# A nanobody against PncC, one mutant at a time

The binder covers a patch where an exposed β-strand runs beside the target's C-terminal helix, with the N-terminal helix at the rim. This surface offers backbone groups for hydrogen bonding, leucines and valines for packing, and scattered charges. The target is the nicotinamide-nucleotide amidohydrolase PncC from Actinomycetes, and the binder is a 125-residue nanobody. All structures and binding outcomes here come from a structure prediction model, and none has been measured experimentally.

Target sequence: MSDASALLDLLRERGWTVAVAESLTGGQVASALVDVPGASAVMRGGVVAYATDVKRDVLGVDAALLAAEGAVHPEVARQMAAGVAALLGADVGIATTGVAGPDPQDGKDVGTVCIAVRTPVGEVVQTFHIDGDRAAIRSATTARALSETLLAL

Starting nanobody: DVQLVESGGGLVQPGGSLRLSCAASGRTSSIYLMGWFRQAPGKAREFVVAINRNGYTLDAVSLEGRFTISRDNAKNTVYLQINSLRPEDTAVYYCASVVSLDYTYENELSRFNYWGQGTLVTVSS

Co-folded model of the target and the binder:
Amino acid sequence: MSDASALLDLLRERGWTVAVAESLTGGQVASALVDVPGASAVMRGGVVAYATDVKRDVLGVDAALLAAEGAVHPEVARQMAAGVAALLGADVGIATTGVAGPDPQDGKDVGTVCIAVRTPVGEVVQTFHIDGDRAAIRSATTARALSETLLAL
Amino acid sequence: DVQLVESGGGLVQPGGSLRLSCAASGRTSSIYLMGWFRQAPGKAREFVVAINRNGYTLDAVSLEGRFTISRDNAKNTVYLQINSLRPEDTAVYYCASVVSLDYTYENELSRFNYWGQGTLVTVSS
Repeated sequence: MSDASALLDLLRERGWTVAVAESLTGGQVASALVDVPGASAVMRGGVVAYATDVKRDVLGVDAALLAAEGAVHPEVARQMAAGVAALLGADVGIATTGVAGPDPQDGKDVGTVCIAVRTPVGEVVQTFHIDGDRAAIRSATTARALSETLLAL
Repeated sequence: DVQLVESGGGLVQPGGSLRLSCAASGRTSSIYLMGWFRQAPGKAREFVVAINRNGYTLDAVSLEGRFTISRDNAKNTVYLQINSLRPEDTAVYYCASVVSLDYTYENELSRFNYWGQGTLVTVSS
């Protein structure tokens, strides 16, 4: 059983819905969830908030935070997760932001990623490094977002 | 708060198996995640495996399934089954738990709030 399938089963058992906010992963988290038959029972949708101003204007990420820390930061991820859950009326929000490369961004090295999961019972926010090229970083971030959500439930 | 007590360490031969136990006491209903780390002589403490309250497990990819975590909710205890033991598995094995969601984790080590004292596993010919 894939993590995406297990996540959707658990969400259905809890009566919870999920929304995703993605930057570097570009929609891969949402796609992994939608790939599972029956996802419509719990999947509300998502926002690919790739540009910094979209994080602010659509997801409500604090402007001063973005100016001070850039778009790759654990608090930015936390606010993206909370923002997308509120925007789409979901119980669970999953957010990804990070540097897929090939160049560093906002003073952060390639492979620096932040993942946030917001649920009705708490929030988990993590920063970590993933080795690899752009595709590997995006793919590993996607997998980690799903596993981190499962751990937080 | 939470106290963790490991047991089951000892001397084993290469190719053997060992089961470690970690009994939790205190505010055990607050535990989101329990897991195992290990620290070999002269090396950093490294993540081995964890299990959450729903039974979902996450293990270190480099250990390739030789380490299996399980839990007994009635006893507030998690177990680490170590199979096909190798000399490089010689380490102090630590139980750890997460009792609340933190704002930020920079690595698996910093995620865990409470730690046991460790139990030594020695694999020698």

Numbering is sequential along each chain and follows no antibody scheme. Target residues are labelled as such, and all others belong to the binder.

At the start, CDR2 sits against target L150 and L151 at the end of the C-terminal helix. CDR3 follows the strand from target G122 to T127 and reaches target R144 and E148 on that helix. Each mutant is compared with the baseline, meaning the best design so far.

## 1. E108H

E108 in CDR3 forms a salt bridge with target R144 but also lies near the like-charged target E148. With histidine here, predicted affinity is lower, and the mutation is dropped.

H108 only grazes target R144. Y105 gains hydrogen bonds to target Q126 and E148, while R111 loses its bond to target Q126. The salt bridge seems to be worth more than relief from the nearby repulsion.

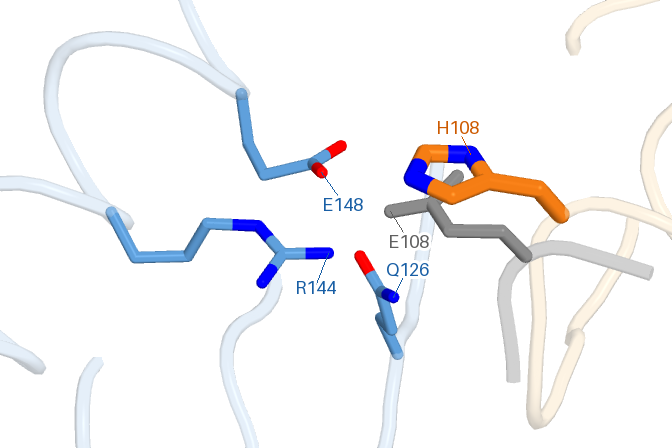
E108H near target Q126, R144 and E148, with the old side chain gray, the new one orange and target residues blue. In every panel, a dashed line is a polar contact in that particular model; some don't hold up in repeat predictions, and the text doesn't count them.

## 2. R111Y

R111 in CDR3 pairs with target E148, hydrogen-bonds to target Q126 and sits close to target R144. The tyrosine mutant is a far poorer predicted binder, so arginine stays.

The model cannot place this mutant reliably, leaving no contacts to interpret. A rigid, neutral ring may be a poor substitute here for a long, flexible, charged side chain.

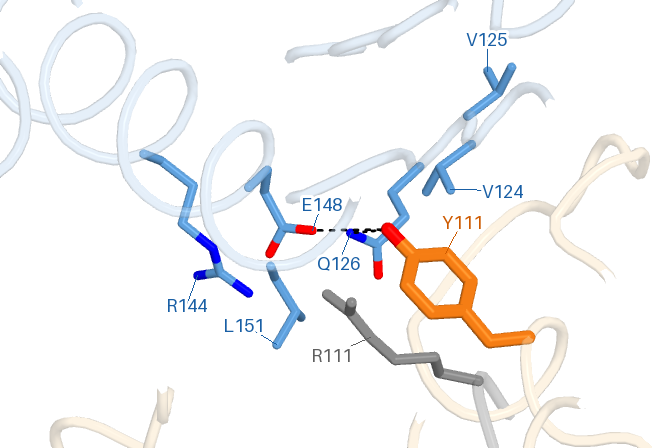
R111Y with target Q126, R144, E148 and L151.

## 3. Y32D + Y56V

Y32 in CDR1 hydrogen-bonds to the backbone of target V121. Y56 in CDR2 bonds to target D3 and lies against target D3, S147, L150 and L151. Predicted affinity is much lower for the pair, and neither mutation is kept.

D32 merely brushes target L151, and V56 retains only the leucine contacts. Y103 gains backbone bonds to the target strand, but these evidently do not compensate. The shorter side chains probably cover too little surface, though their separate costs are unknown.

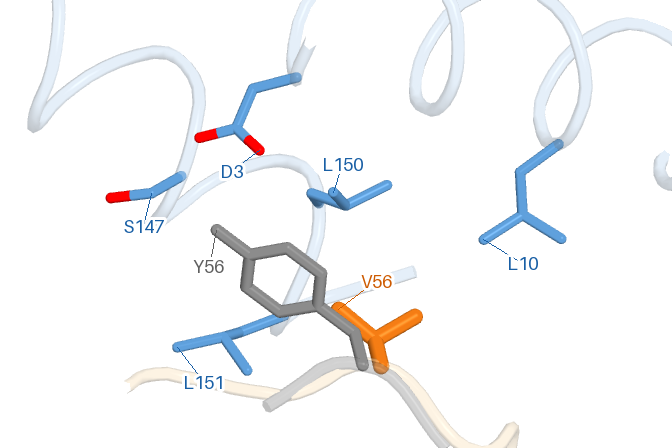
Y56V among target D3, L10, S147, L150 and L151.

## 4. L33Q

L33 in CDR1 makes only glancing contact with target L151. Glutamine gives a better predicted binder, which becomes the baseline.

Q33 rests against target L151 and hydrogen-bonds to its backbone. Carbonyls at the end of a helix lack their usual partners, so an amide donor plausibly suits this spot. Elsewhere, L101 gains a backbone bond to target E123, Y103 replaces L101 against target V124, and R111 loses its links to target Q126 and E148.

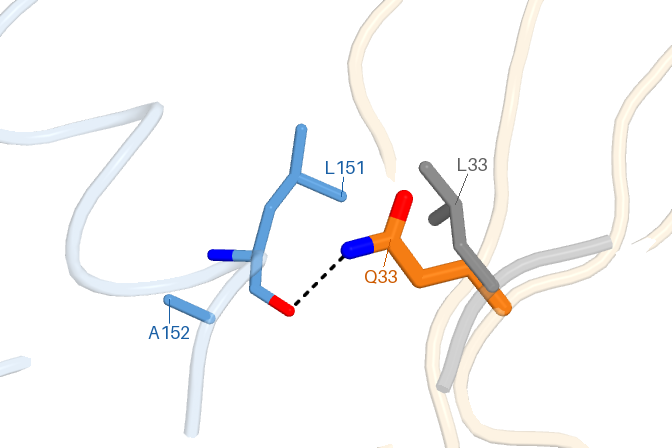
L33Q beside target L151 and A152.

## 5. Y105F

Y105 in CDR3 pairs its backbone with target V125 and T127, and both packs against and hydrogen-bonds to target Q126. Removing its hydroxyl makes predicted affinity far lower, and the baseline stands.

F105 keeps just a faint contact with target V125, although R111 regains its salt bridge. Because the backbone bonds vanish too, the hydroxyl probably helps hold this part of the loop against the strand.

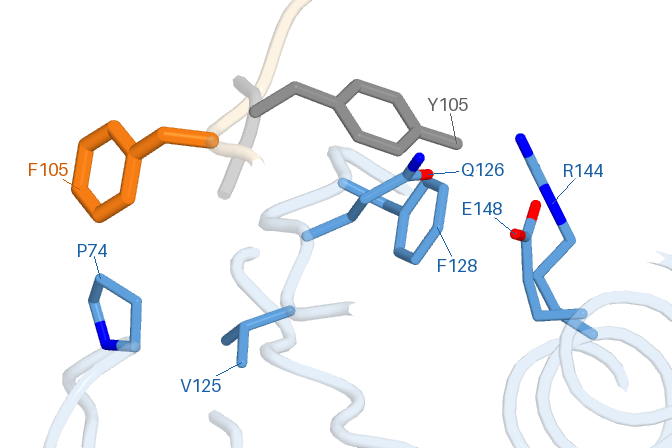
Y105F with target V125, Q126, R144 and E148.

## 6. D102N

D102 in CDR3 places a negative charge near target E123. Predicted affinity is higher with asparagine, and D102N joins L33Q in the baseline.

N102 hydrogen-bonds to the backbone of target E123. The likely benefit is that a side chain of almost the same shape removes the repulsion and supplies a donor.

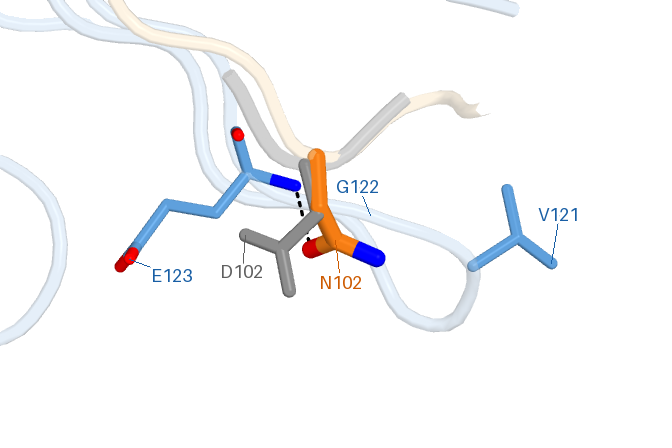
D102N beside target V121, G122 and E123.

## 7. N102D + T104V

N102 bonds to the backbone of target E123, and nearby T104 leans on target V125. This mutant is a poorer predicted binder and is set aside.

D102 hardly engages the target, while V104 still meets target V125. Backbone bonds from Y103 to target V125 and from Y105 to target T127 disappear. Undoing the previous gain could explain the result, so valine cannot be blamed on this evidence.

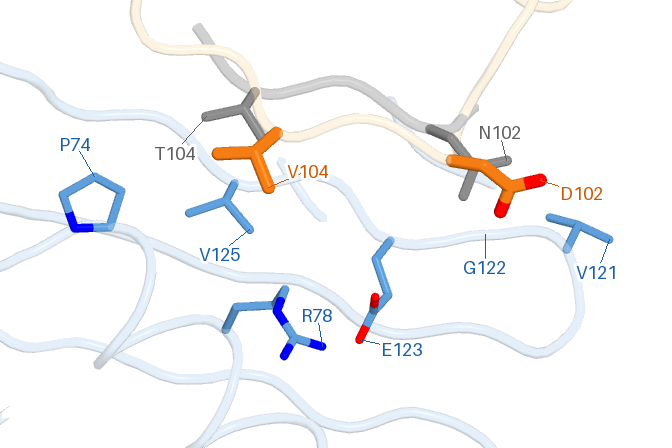
N102D + T104V with target P74, R78, E123 and V125.

## 8. Y56M + E106L

Y56 spans target D3, S147, L150 and L151, whereas E106 in CDR3 scarcely reaches target T127. Together the mutations leave predicted affinity much lower, and both are discarded.

No dependable binding arrangement emerges. Losing the tyrosine's broad ring and hydroxyl is a plausible cause, but the new leucine may contribute too.

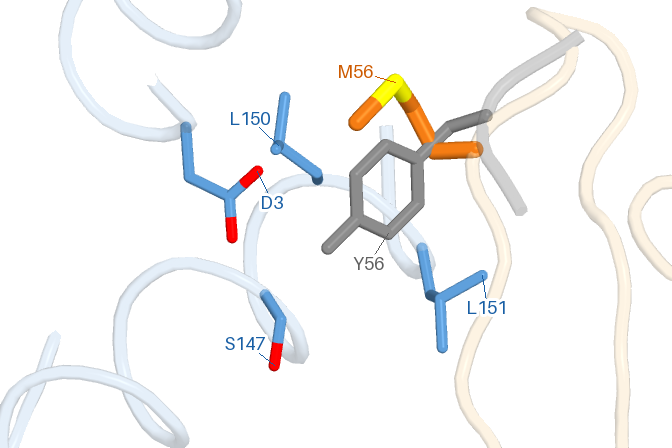
Y56M with target D3, S147, L150 and L151.

## 9. E106D

E106, in marginal contact with target T127, is now shortened without changing its charge. Predicted affinity is about the same, so the baseline keeps glutamate.

D106 settles against target T127, but that closer contact appears to add little by itself.

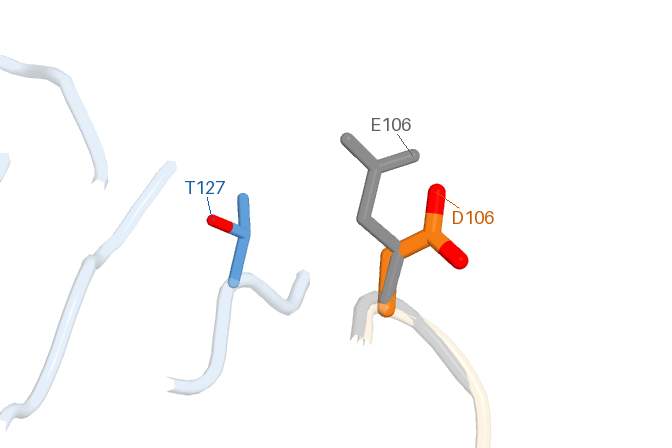
E106D next to target T127.

## 10. R111G

In the current baseline, R111 only skims target L151. The glycine mutant is a much poorer predicted binder and is not carried forward.

G111 has no consistent target contact, and L101 loses its packing against target A152. These small changes do not explain so large a drop. Arginine may support the shape of CDR3, which flexible glycine could loosen.

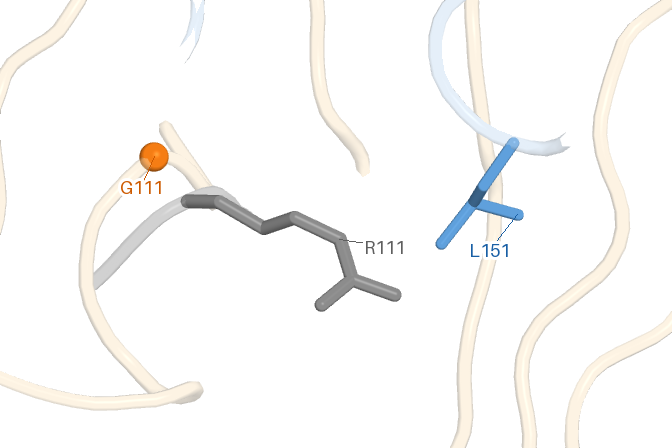
R111G near target L151.

## 11. L58R + R111N

L58 in CDR2 rests on target L151, the residue that R111 lightly touches. Predicted affinity is far lower with both replaced, leaving the baseline unchanged.

R58 keeps the leucine contact and forms a salt bridge with target E148, but approaches the positive target R144. N111 bonds to target Q126, while N102 and Y105 lose their bonds to the backbone of target E123 and T127, respectively. Repulsion, the loss of R111, or both may be responsible. A new salt bridge has to be weighed against what changes around it.

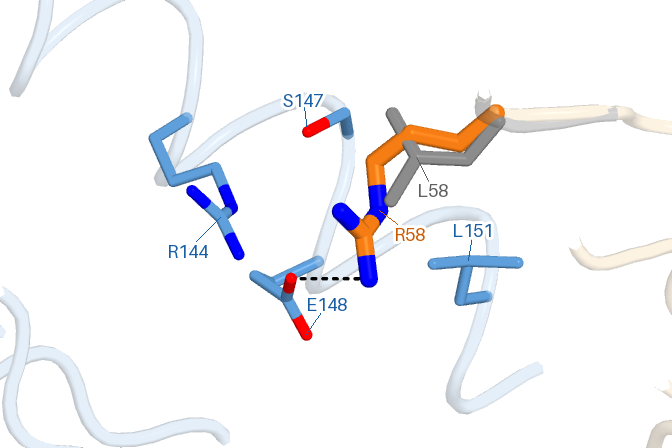
L58R among target R144, S147, E148 and L151.

## 12. L58V + E106D

L58 packs against target L151, and E106 has little contact with target T127. Shortening both yields a better predicted binder, and the pair enters the baseline.

V58 still meets target L151, and D106 packs against target T127. Since E106D alone is about neutral on the same background, the gain points to L58V, either alone or in cooperation with D106. Compact valine may fit the helix more comfortably, though its contacts reveal no clear reason.

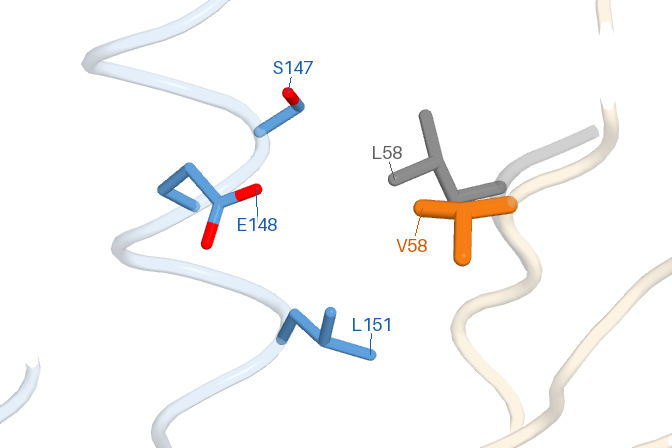
L58V beside target S147, E148 and L151.

## 13. N52H + Y105W

N52 in CDR2 hydrogen-bonds to the backbone of target L150 and L151. Y105 pairs with the strand and now bonds to both target Q126 and E148. The mutant has much lower predicted affinity and is dropped.

Its placement on the target is too uncertain to read. Both replacements are bulkier and reposition hydrogen-bonding atoms, so either could disturb a closely fitted site.

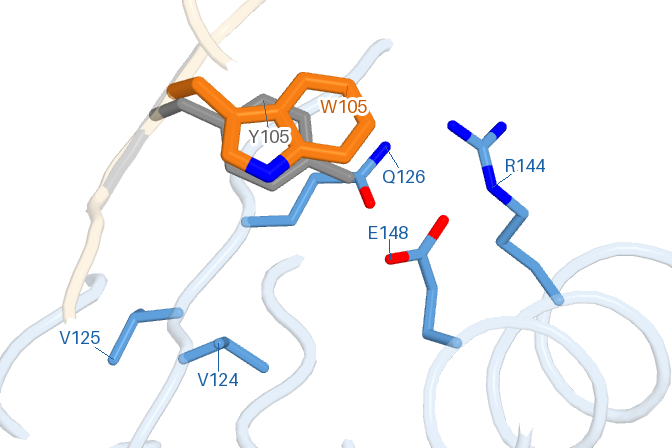
Y105W with target V124, V125, Q126, R144 and E148.

## 14. Y103H + Y105E

Y103 pairs its backbone with target E123 and V125 and covers target V124. Y105 continues that pairing while bonding to target Q126 and E148. Replacing both makes a far poorer predicted binder, so the tyrosines remain.

H103 and E105 preserve the backbone bonds but lose the side-chain contacts, which suggests that strand pairing alone is insufficient. Glutamate may also be unwelcome near target E148, but the effects of the mutations cannot be separated.

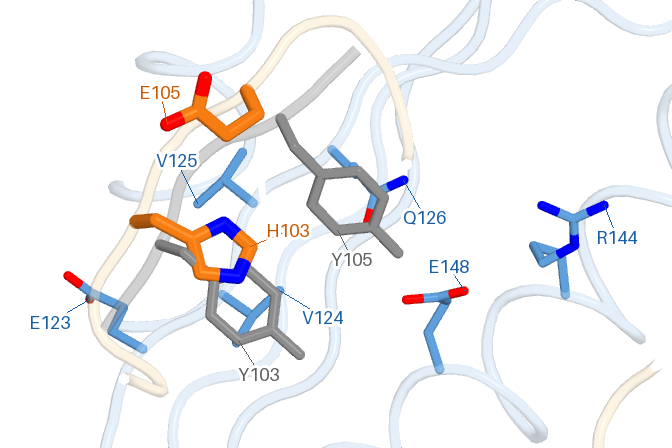
Y103H + Y105E along target E123 to Q126, with target R144 and E148.

## 15. L101I

L101 in CDR3 makes a backbone bond with target E123 and nestles against target A152. Predicted affinity is lower with isoleucine, and leucine is retained.

I101 keeps the backbone bond but packs against target V121 and G122 instead, and Q33 loses its bond to target L151. Branching nearer the backbone probably steers the side chain away from the helix end.

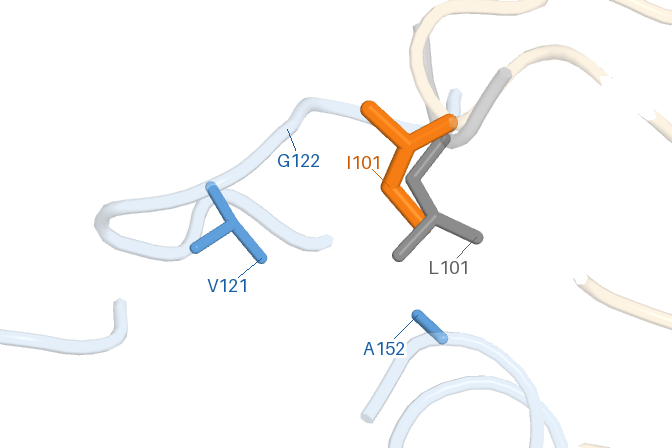
L101I with target V121, G122 and A152.

## What this target wants from a binder

The best design is mutant 12, carrying L33Q + L58V + D102N + E106D. It is a far better predicted binder than the starting nanobody, and its interface is modelled with confidence.

Final sequence: DVQLVESGGGLVQPGGSLRLSCAASGRTSSIYQMGWFRQAPGKAREFVVAINRNGYTVDAVSLEGRFTISRDNAKNTVYLQINSLRPEDTAVYYCASVVSLNYTYDNELSRFNYWGQGTLVTVSS

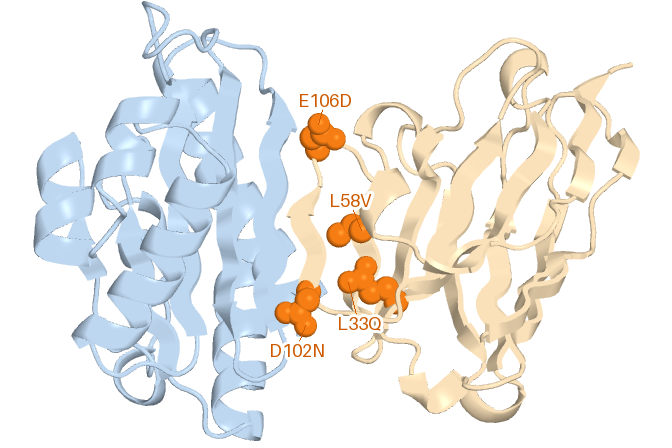
The whole final complex, with the target pale blue, the binder pale orange and side chains that differ from the start as orange spheres.

Around the end of the target helix, the predictions favor neutral amides. Q33, N52 and N54 bond to backbone groups among target L150, L151 and L153, and N54 also reaches target R14. Beside them, the preferred packing comes from a broad tyrosine at 56 and a small hydrophobic residue at 58.

Along the target strand, they favor backbone pairing through positions 101, 103 and 105, supported by specific side chains: leucine at 101, neutral asparagine at 102, and tyrosines at 103 and 105, with the hydroxyl at 105 especially important. They also favor glutamate at 108, opposite target R144, and arginine at 111 despite its sparse contacts.

The changes to avoid, by these predictions, are a negative charge beside target E123, isoleucine at 101, loss of the salt bridge at 108, and replacement of Y105 or R111. Replacing Y32, N52, Y56 or Y103, or putting arginine at 58, also looks risky, though that evidence comes only from paired mutations.